Our target is the HPF/RaiA family ribosome-associated protein from Noviherbaspirillum saxi.

Target sequence: MGAPFPPEILMKPTIVAKGVKLPQVLRDYVVRRLQFALSHAREAIGAVVVRISDQNGPKGGVDKQCRIQITVPGMPSIIVSSKAGRIAEAIDLCAHRAALAIDRLRSRTRSIEHARFPALDS

Starting minibinder sequence: NPVEPYPFPFENDDGDSIWIPLPFPDGSSRWVNVRRFIRSPEFEEFARNNPRMADFVRDLYEDFVRDQRRQ

A model of the two together, with the target as the first chain:
């Protein structure tokens, strides 16, 4: 019985736009793309922050950057970043990299035991 | 200390990078760019003092190199 749908995101990403407008359509895309990329690991993820920025101010040769910070309780956090000519492409590449990083962290955790990780304070 | 998911104070982020926080001898944690750190002299010293974490850094780097090659 039960609903076979994926639940709405169990962790809600924080999305920050700097130097660029991020319309609701793209904000919704970030949410869906991250859910797709990270749903297999969602129980391990504590928080997700996405920062989207435009690295070049002048019009024309603009590079869009996406950064995704993932916090995993008891483990090192990870930040991945990607650039592309379009915001959606930057989001896609960055979400993919975030999934790779999380999979490595989860795999390594089983082999690292309960090693202490440093506090996150910078 | 700061628990904000931001700030990310990295002037040298080229927008194609992986960052992780690592312990340093002064007791602080600092975010490092994995790709740059693994090639630095500082990584060699870090690895002597933190061999398991260094293995994680190497594996993470190799995963990304492998993935880029598949593209």
């Amino acid at each position: 019985m039960g609903a076979p749908f994926p639940p709405e995101i169990l962790m809600k990403p924080t999305i920050v736009a700097k130097g660029v407008k991020l319309p609701q359509v793209l904000r919704d895309y970030v949410v869906r793309r991250l859910q797709f990329a990270l749903s297999h690991a969602r129980e391990a993820i504590g928080a997700v922050v996405v920062r989207i920025s435009d690295q070049n101010g002048p019009k024309g040769g603009v590079d869009k950057q996406c950064r995704i910070q993932i916090t995993v309780p008891g483990m090192p956090s990870i930040i991945v970043s990607s650039k592309a000519g379009r915001i959606a492409e930057a989001i896609d590449l960055c979400a993919h990299r975030a999934a790779l990083a999380i999979d490595r962290l989860r795999s390594r955790t089983r082999s690292i035991e309960h090693a202490r990780f440093p506090a996150l304070d910078s | 200390n700061p628990v904000e998911p931001y700030p990310f104070p990295f002037e040298n982020d080229d927008g194609d990078s992986i960052w992780i926080p690592l312990p340093f001898p002064d007791g602080s944690s600092r975010w490092v760019n994995v790709r740059r750190f693994i090639r630095s002299p500082e990584f060699e010293e870090f690895a002597r003092n933190n061999p398991r974490m260094a293995d994680f850094v190497r594996d993470l780097y190799e995963d990304f190199v492998r993935d880029q090659r598949r593209q």

Every structure and binding outcome here comes from prediction, and none has been measured.

## Trial 1: W31H/D59S

W31H/D59S on this target is a probable impairment. On the binder's second strand, W31 lies against target S77 and I79. Histidine trades I79 for P76 and hydrogen-bonds to the S77 backbone. On the binder's third helix, D59 forms salt bridges with target R104 and R108, whereas serine merely rests against R104. The pose also shifts, so we can't separate the two effects. We keep mutations only when predicted binding improves, so the starting sequence remains the working design.

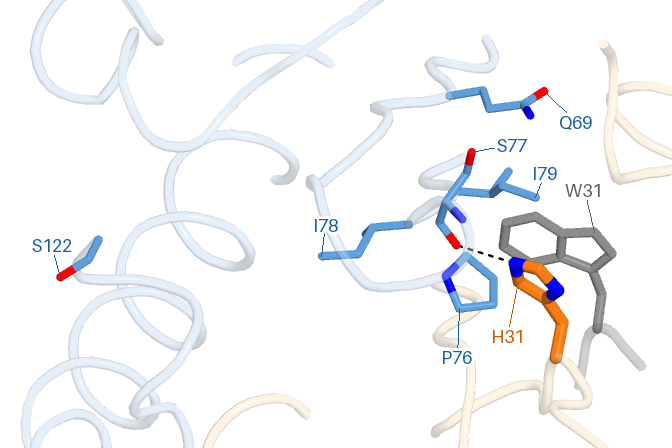
W31H near target P76, S77 and I79, with the old side chain in gray, the new one in orange and target residues in blue. These views use one predicted model apiece and draw its polar contacts as dashes; the description keeps to bonds found in a majority of the models.

## Trial 2: F8L/S29T

For F8L/S29T, the model expects binding to fall. Binder F8, in the opening loop, leans on target R67 and I79, but the smaller leucine only grazes I79. On the second strand, S29 meets target P118, while threonine finds no lasting partner. The binder moves, and its P23 and M53 lose target P118 and F117. That lost packing may outweigh a new salt bridge from binder D67 to target R97.

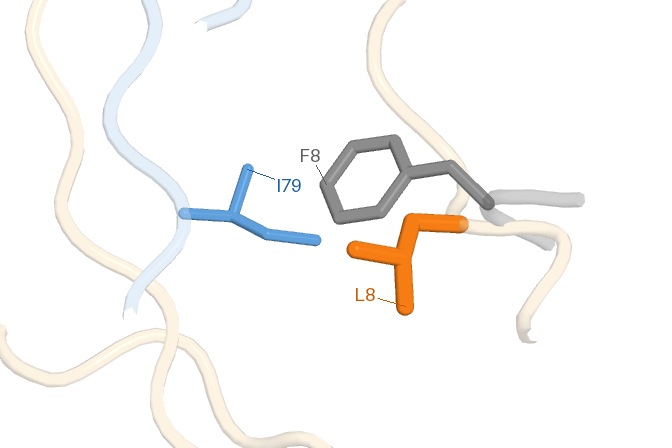
F8L beside target I79, with the old binder laid onto the new pose.

## Trial 3: P7L/D59Y

In terms of predicted binding, P7L/D59Y is a step backward from the working design. Binder P7 sits in a loop with no consistent target contact, although proline may stiffen that stretch. Tyrosine at 59 removes the charge that pairs with target R104 and R108. The model can't place this variant reliably, so we have no new contacts to inspect, and either mutation could be responsible.

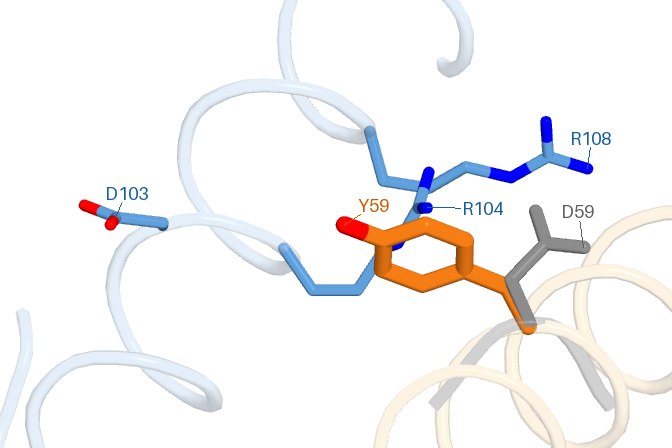
D59Y near target R104 and R108, with the variant laid onto the earlier pose.

## Trial 4: G15P

The bottom line on G15P is poorer predicted binding. Binder G15 lies in the loop before the first strand, where its backbone hydrogen-bonds to the backbones of target S82 and K83. Proline has no amide hydrogen to donate and sharply restricts the chain's shape. The variant's placement is uncertain, but a plausible reading is that this loop benefits from glycine's freedom.

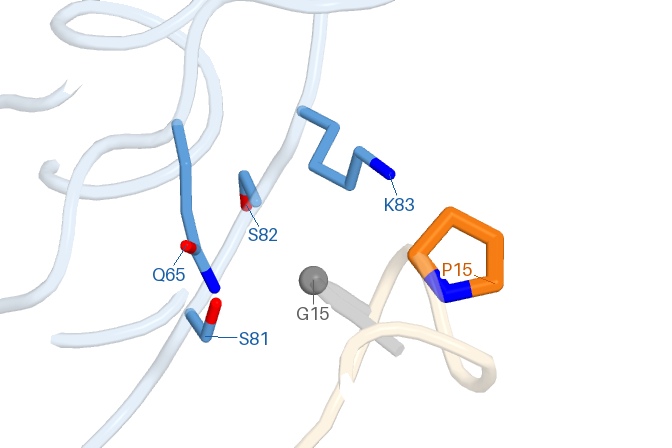
G15P with target Q65, S81, S82 and K83.

## Trial 5: F8Y/F56W

F8Y/F56W on the target is a probable impairment, and a large one. Binder F8 contacts target R67 and I79, and tyrosine adds a polar hydroxyl to its ring. F56, on the third helix, nestles against target R104, L105 and R108. Tryptophan may be too bulky there, but with two mutations and no dependable pose, that remains a guess.

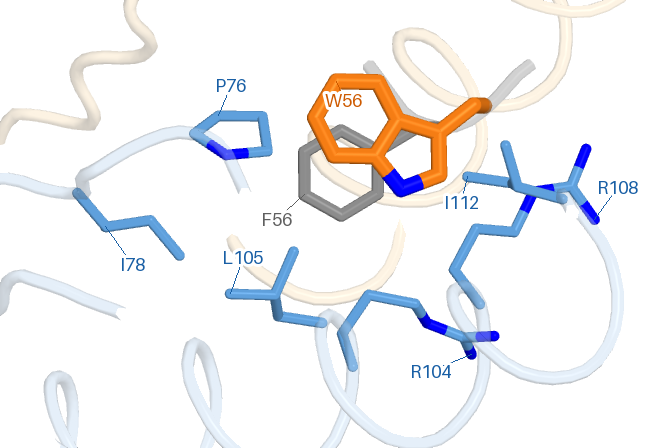
F56W near target R104, L105 and R108, with the variant laid onto the earlier pose.

## Trial 6: S29E

For S29E, the model expects binding to drop. The binder's small serine fits against target P118. Glutamate is longer and charged, and a proline ring offers it no complementary charge. No trustworthy pose emerges, though this result and the earlier threonine variant are both consistent with a preference for a small, unbranched side chain.

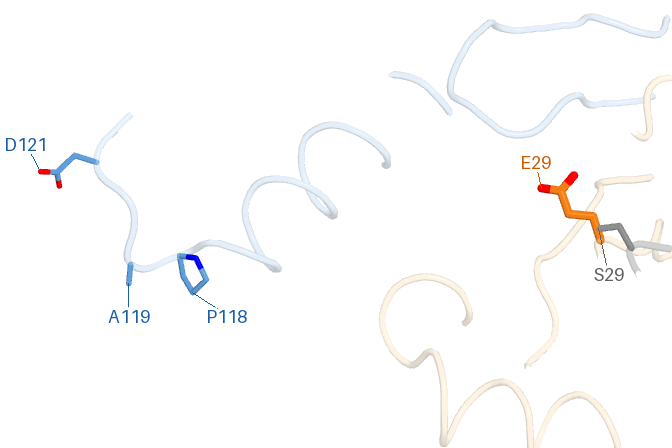
S29E with target P118, A119 and D121.

## Trial 7: S29E/M53I

For predicted binding, S29E/M53I is a setback relative to the working design. Binder E29 fails to keep serine's contact with target P118. On the third helix, M53 reaches target P76 and F117, while the shorter, branched isoleucine holds neither. Binder W31 picks up target Q69, but P23 loses target P118, and binder R66 comes close to the like-charged target R104. Since S29E is unfavorable alone, we can't assign a separate cost to M53I.

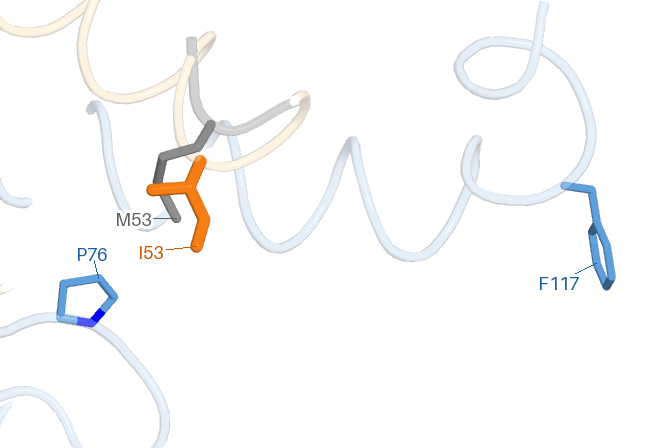
M53I with target P76 and F117.

## Trial 8: R30Q/M53R

The bottom line on R30Q/M53R is weaker binding in the model. Binder R30, on the second strand, has no regular partner on the target. M53 does, and arginine would bring a charge to the nonpolar rings of target P76 and F117. That looks like the likelier problem, although the pose is unresolved and R30Q isn't tested alone.

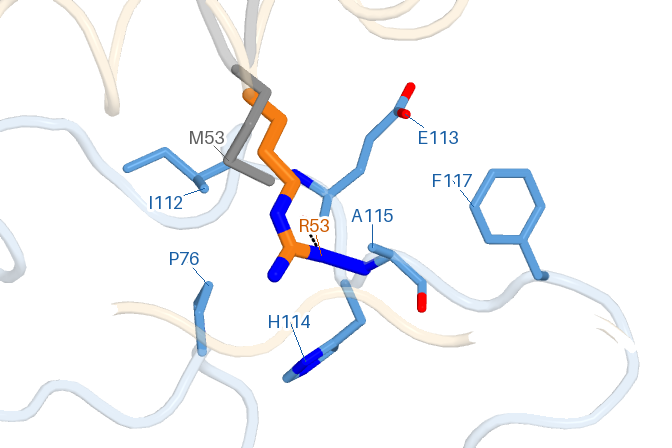
M53R with target P76, I112, A115 and F117.

## Trial 9: I20L/D59W

I20L/D59W on the target is probably a severe impairment. Binder I20 sits on the first strand against target I78. Leucine stays hydrophobic but gives up the branching near the backbone that suits strands. Tryptophan at 59 replaces the partner of target R104 and R108 with a large, neutral ring. Both could hurt, and the model offers no firm arrangement to help us decide.

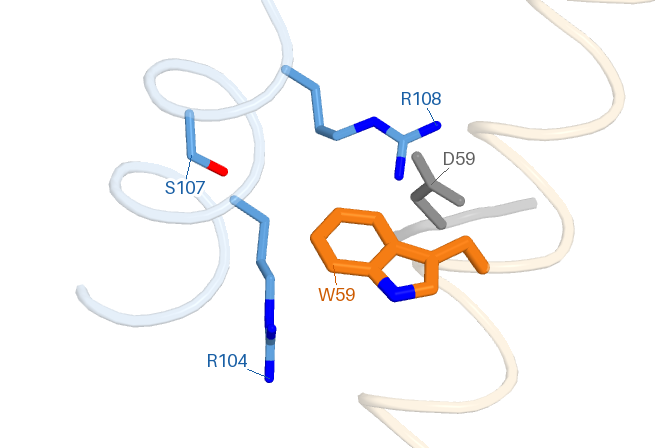
D59W with target R104, S107 and R108.

## Trial 10: P5M/L60K

For P5M/L60K, the model expects binding to fall sharply. Binder P5, in the opening loop, only brushes target Q69. L60, on the third helix, sits against target A101 and R104, so lysine would put a positive charge beside a methyl group and an arginine. That mismatch is a reasonable suspect, but the complex is poorly defined and P5M may contribute.

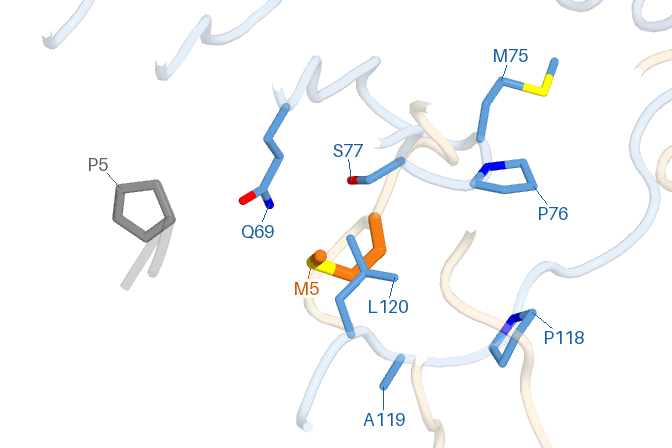
P5M near target Q69, S77 and P118, with the variant laid onto the earlier pose.

## Trial 11: L60I

In terms of expected binding, L60I is a step down from the working design. The binder's side chain keeps its size and hydrophobicity, but its branch moves nearer the backbone, which helices tolerate less well. We get no reliable view of the new contacts. Still, the result suggests that fitting against target A101 and R104 takes the right shape as well as a nonpolar surface.

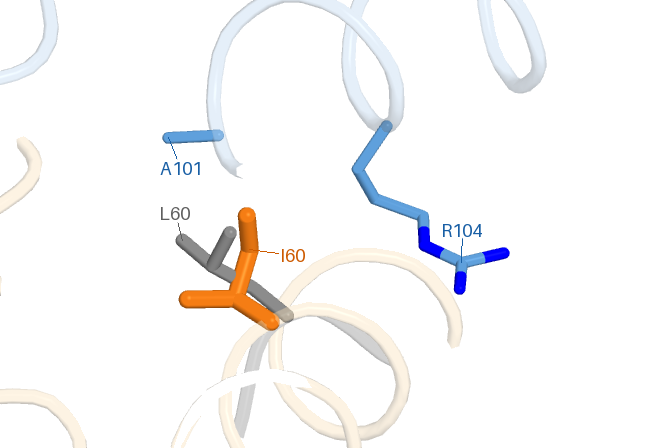
L60I with target A101 and R104.

## Trial 12: G15L

The bottom line on G15L is reduced predicted binding. Binder L15 touches target K83, but glycine's backbone hydrogen bonds to target S82 and K83 disappear. Nearby, binder D13 loses its hydrogen bonds to target Q65 and S81, while binder D67 gains a salt bridge with target R97. As with proline, the loop seems to accommodate a larger residue poorly.

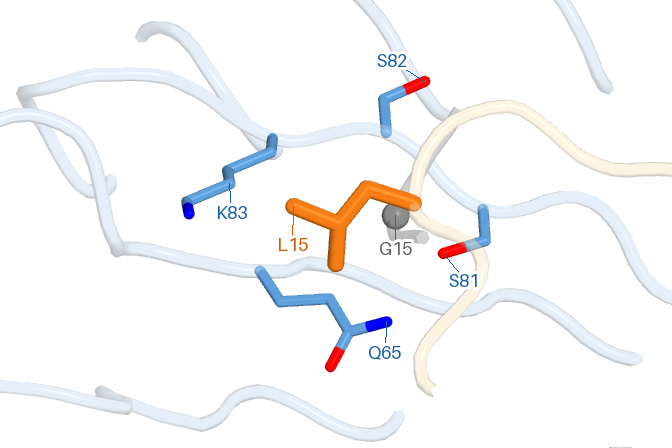
G15L with target Q65, S81, S82 and K83.

## Trial 13: D59N

D59N on the target is a likely impairment. Asparagine nearly matches the shape of the binder's aspartate, but it is neutral and can't form salt bridges with target R104 and R108. Although the pose is uncertain, this single mutation is our cleanest evidence that the charge matters. The serine, tyrosine and tryptophan variants fit the same reading.

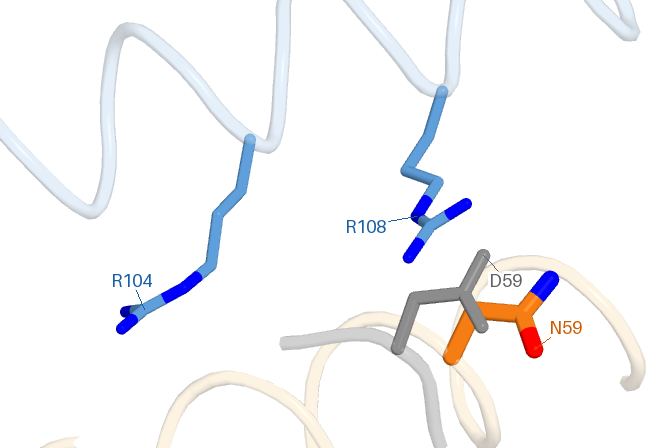
D59N with target R104 and R108.

## Trial 14: W19I

For W19I, the model expects binding to drop steeply. Binder W19, on the first strand, pairs its backbone with that of target I79 and lays its ring against the same residue. Isoleucine could in principle keep the backbone bond, so the loss may reflect the missing broad aromatic face. The prediction doesn't settle on a complex that could confirm this.

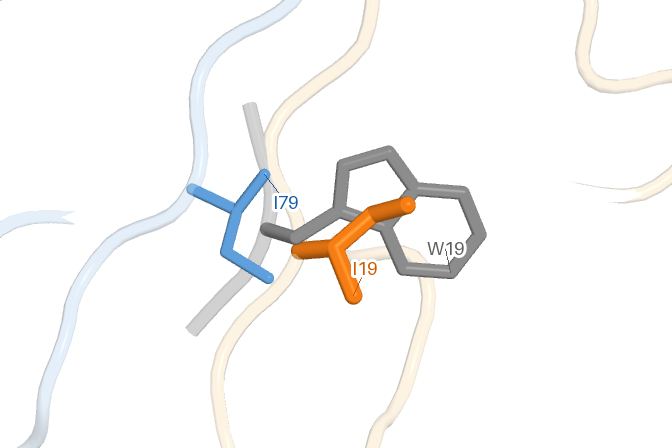
W19I with target I79.

## Trial 15: S17W/D55Q

In terms of predicted binding, S17W/D55Q is a long step backward from the working design. Binder S17 continues the strand pairing through a backbone hydrogen bond to target S81, and tryptophan might crowd that junction. D55, on the third helix, lightly touches target R108, and glutamine removes its negative charge. Without a credible pose, we can't divide the loss between them.

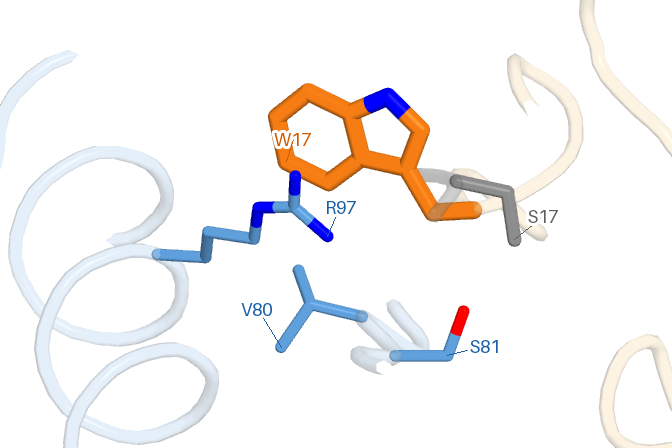
S17W with target V80, S81 and R97.

## Trial 16: G15L/L60D

The bottom line on G15L/L60D is much poorer predicted binding. We already know that leucine at binder position 15 disturbs the loop's modelled hydrogen bonds. This larger loss suggests an added cost from L60D, though the complex is unresolved. Even with target R104 nearby, a short, charged aspartate seems a poor substitute for leucine against target A101.

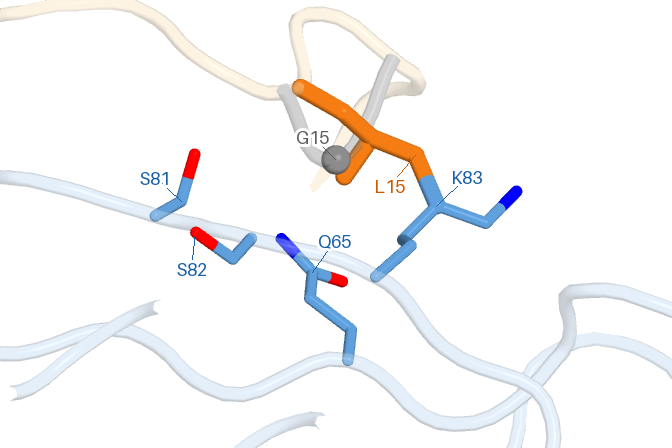
G15L, from the double mutant, with target Q65, S81, S82 and K83.

## Trial 17: D55Y

D55Y on the target is a probable impairment. Binder D55 makes only a glancing contact with target R108, and the tyrosine variant can't be positioned with confidence, so the contacts don't explain this result. Aspartate may offer a longer-range attraction to the arginine-rich target helix, which both tyrosine and glutamine would remove.

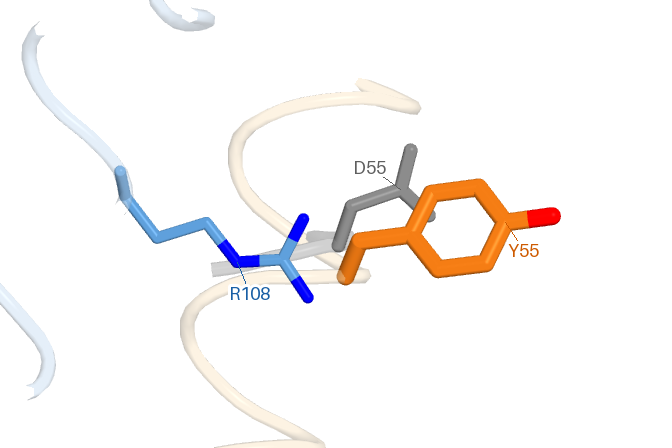
D55Y with target R108.

## Trial 18: F56M

For F56M, the model expects binding to rise substantially. Binder F56 contacts target R104, L105 and R108. Methionine keeps L105 and R108, gives up R104, and reaches P76 and F117. Its slim, flexible chain may suit this nonpolar patch better than a rigid ring, which would also fit the tryptophan result.

Elsewhere, binder I20 gains target P76, binder Q71 gains target L93, and binder D67 forms a salt bridge with target R97. Binder F8 loses target R67, and G15 loses its backbone bonds to target S82 and K83, so those particular bonds appear dispensable. F56M joins the working design.

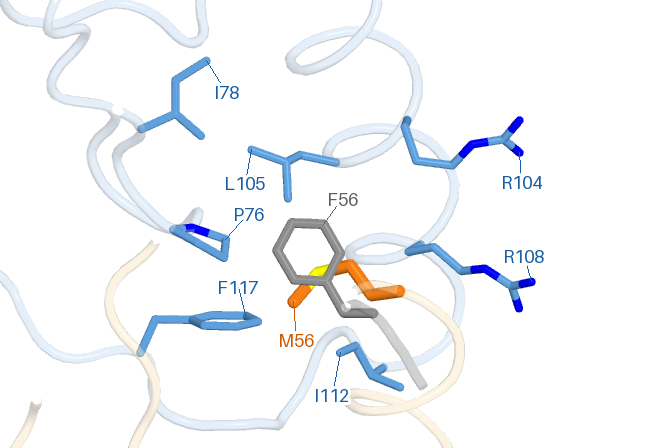
F56M with target P76, R104, L105, R108 and F117.

## Trial 19: N12L/W19Y

In terms of predicted binding, N12L/W19Y is an improvement over the working design. In the binder's loop, L12 keeps the backbone hydrogen bond that N12 makes to target R67. With F56M in place, W19 holds target I79 only through its backbone, whereas Y19 also settles its side chain against it. Binder M56 loses target P76. Tyrosine may supply a better-fitting aromatic face, one that isoleucine lacks, but neither mutation is tested alone. We carry both forward.

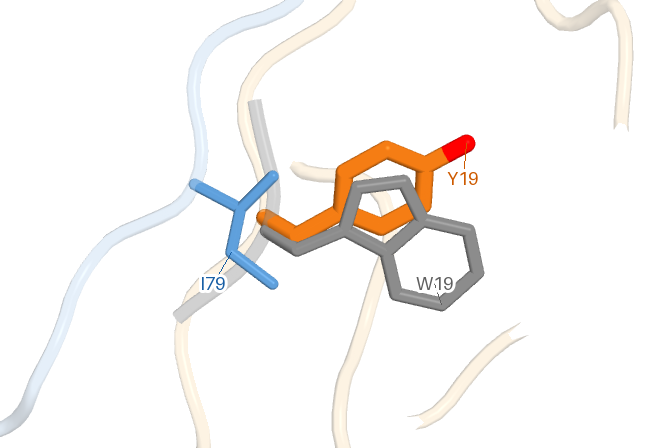
W19Y with target I79.

## The final design

The best design overall is N12L/W19Y/F56M. It is predicted to bind far better than the starting sequence, and the model is confident in its interface.

Final sequence: NPVEPYPFPFELDDGDSIYIPLPFPDGSSRWVNVRRFIRSPEFEEFARNNPRMADMVRDLYEDFVRDQRRQ

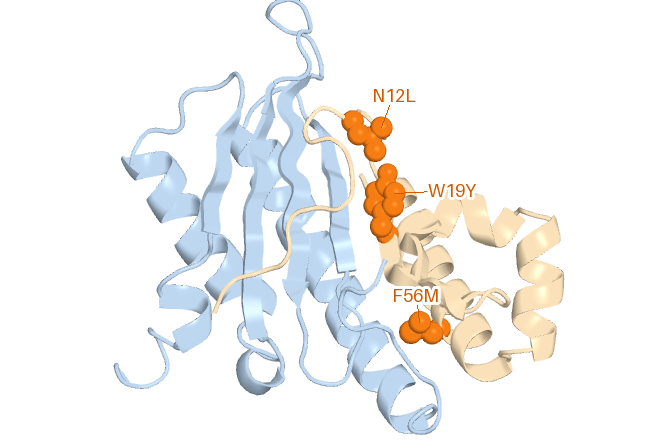
The final complex, with the target in pale blue, the binder in pale orange and the side chains that differ from the start as orange spheres.

So what does this target want? The predictions favor a binder strand that pairs with the target's own, joining binder S17 to target S81 and binder Y19 to target I79. They favor an aromatic residue at 19 and glycine at 15 in the preceding loop. Binder F8 and W31 also cover target I79 and small S29 meets target P118, though the evidence for 8 and 31 comes only from double mutants.

Along the binder's third helix, the predictions favor flexible, nonpolar methionine at 56, against target L105, R108 and F117. Methionine at 53 also reaches F117, and leucine at 60 fits against target A101. Acidic residues complement the target's arginines: binder D59 pairs with R104 and R108, D63 with R104, and D16 and D67 with R97. Of these, only D59 is tested by mutation.

The predictions argue against neutralizing binder D59, putting tyrosine at 55, replacing G15 with proline or leucine, and placing isoleucine at 19 or 60 or glutamate at 29. More tentatively, they also disfavor charges at 53 and 60 and tryptophan at 17 or 56.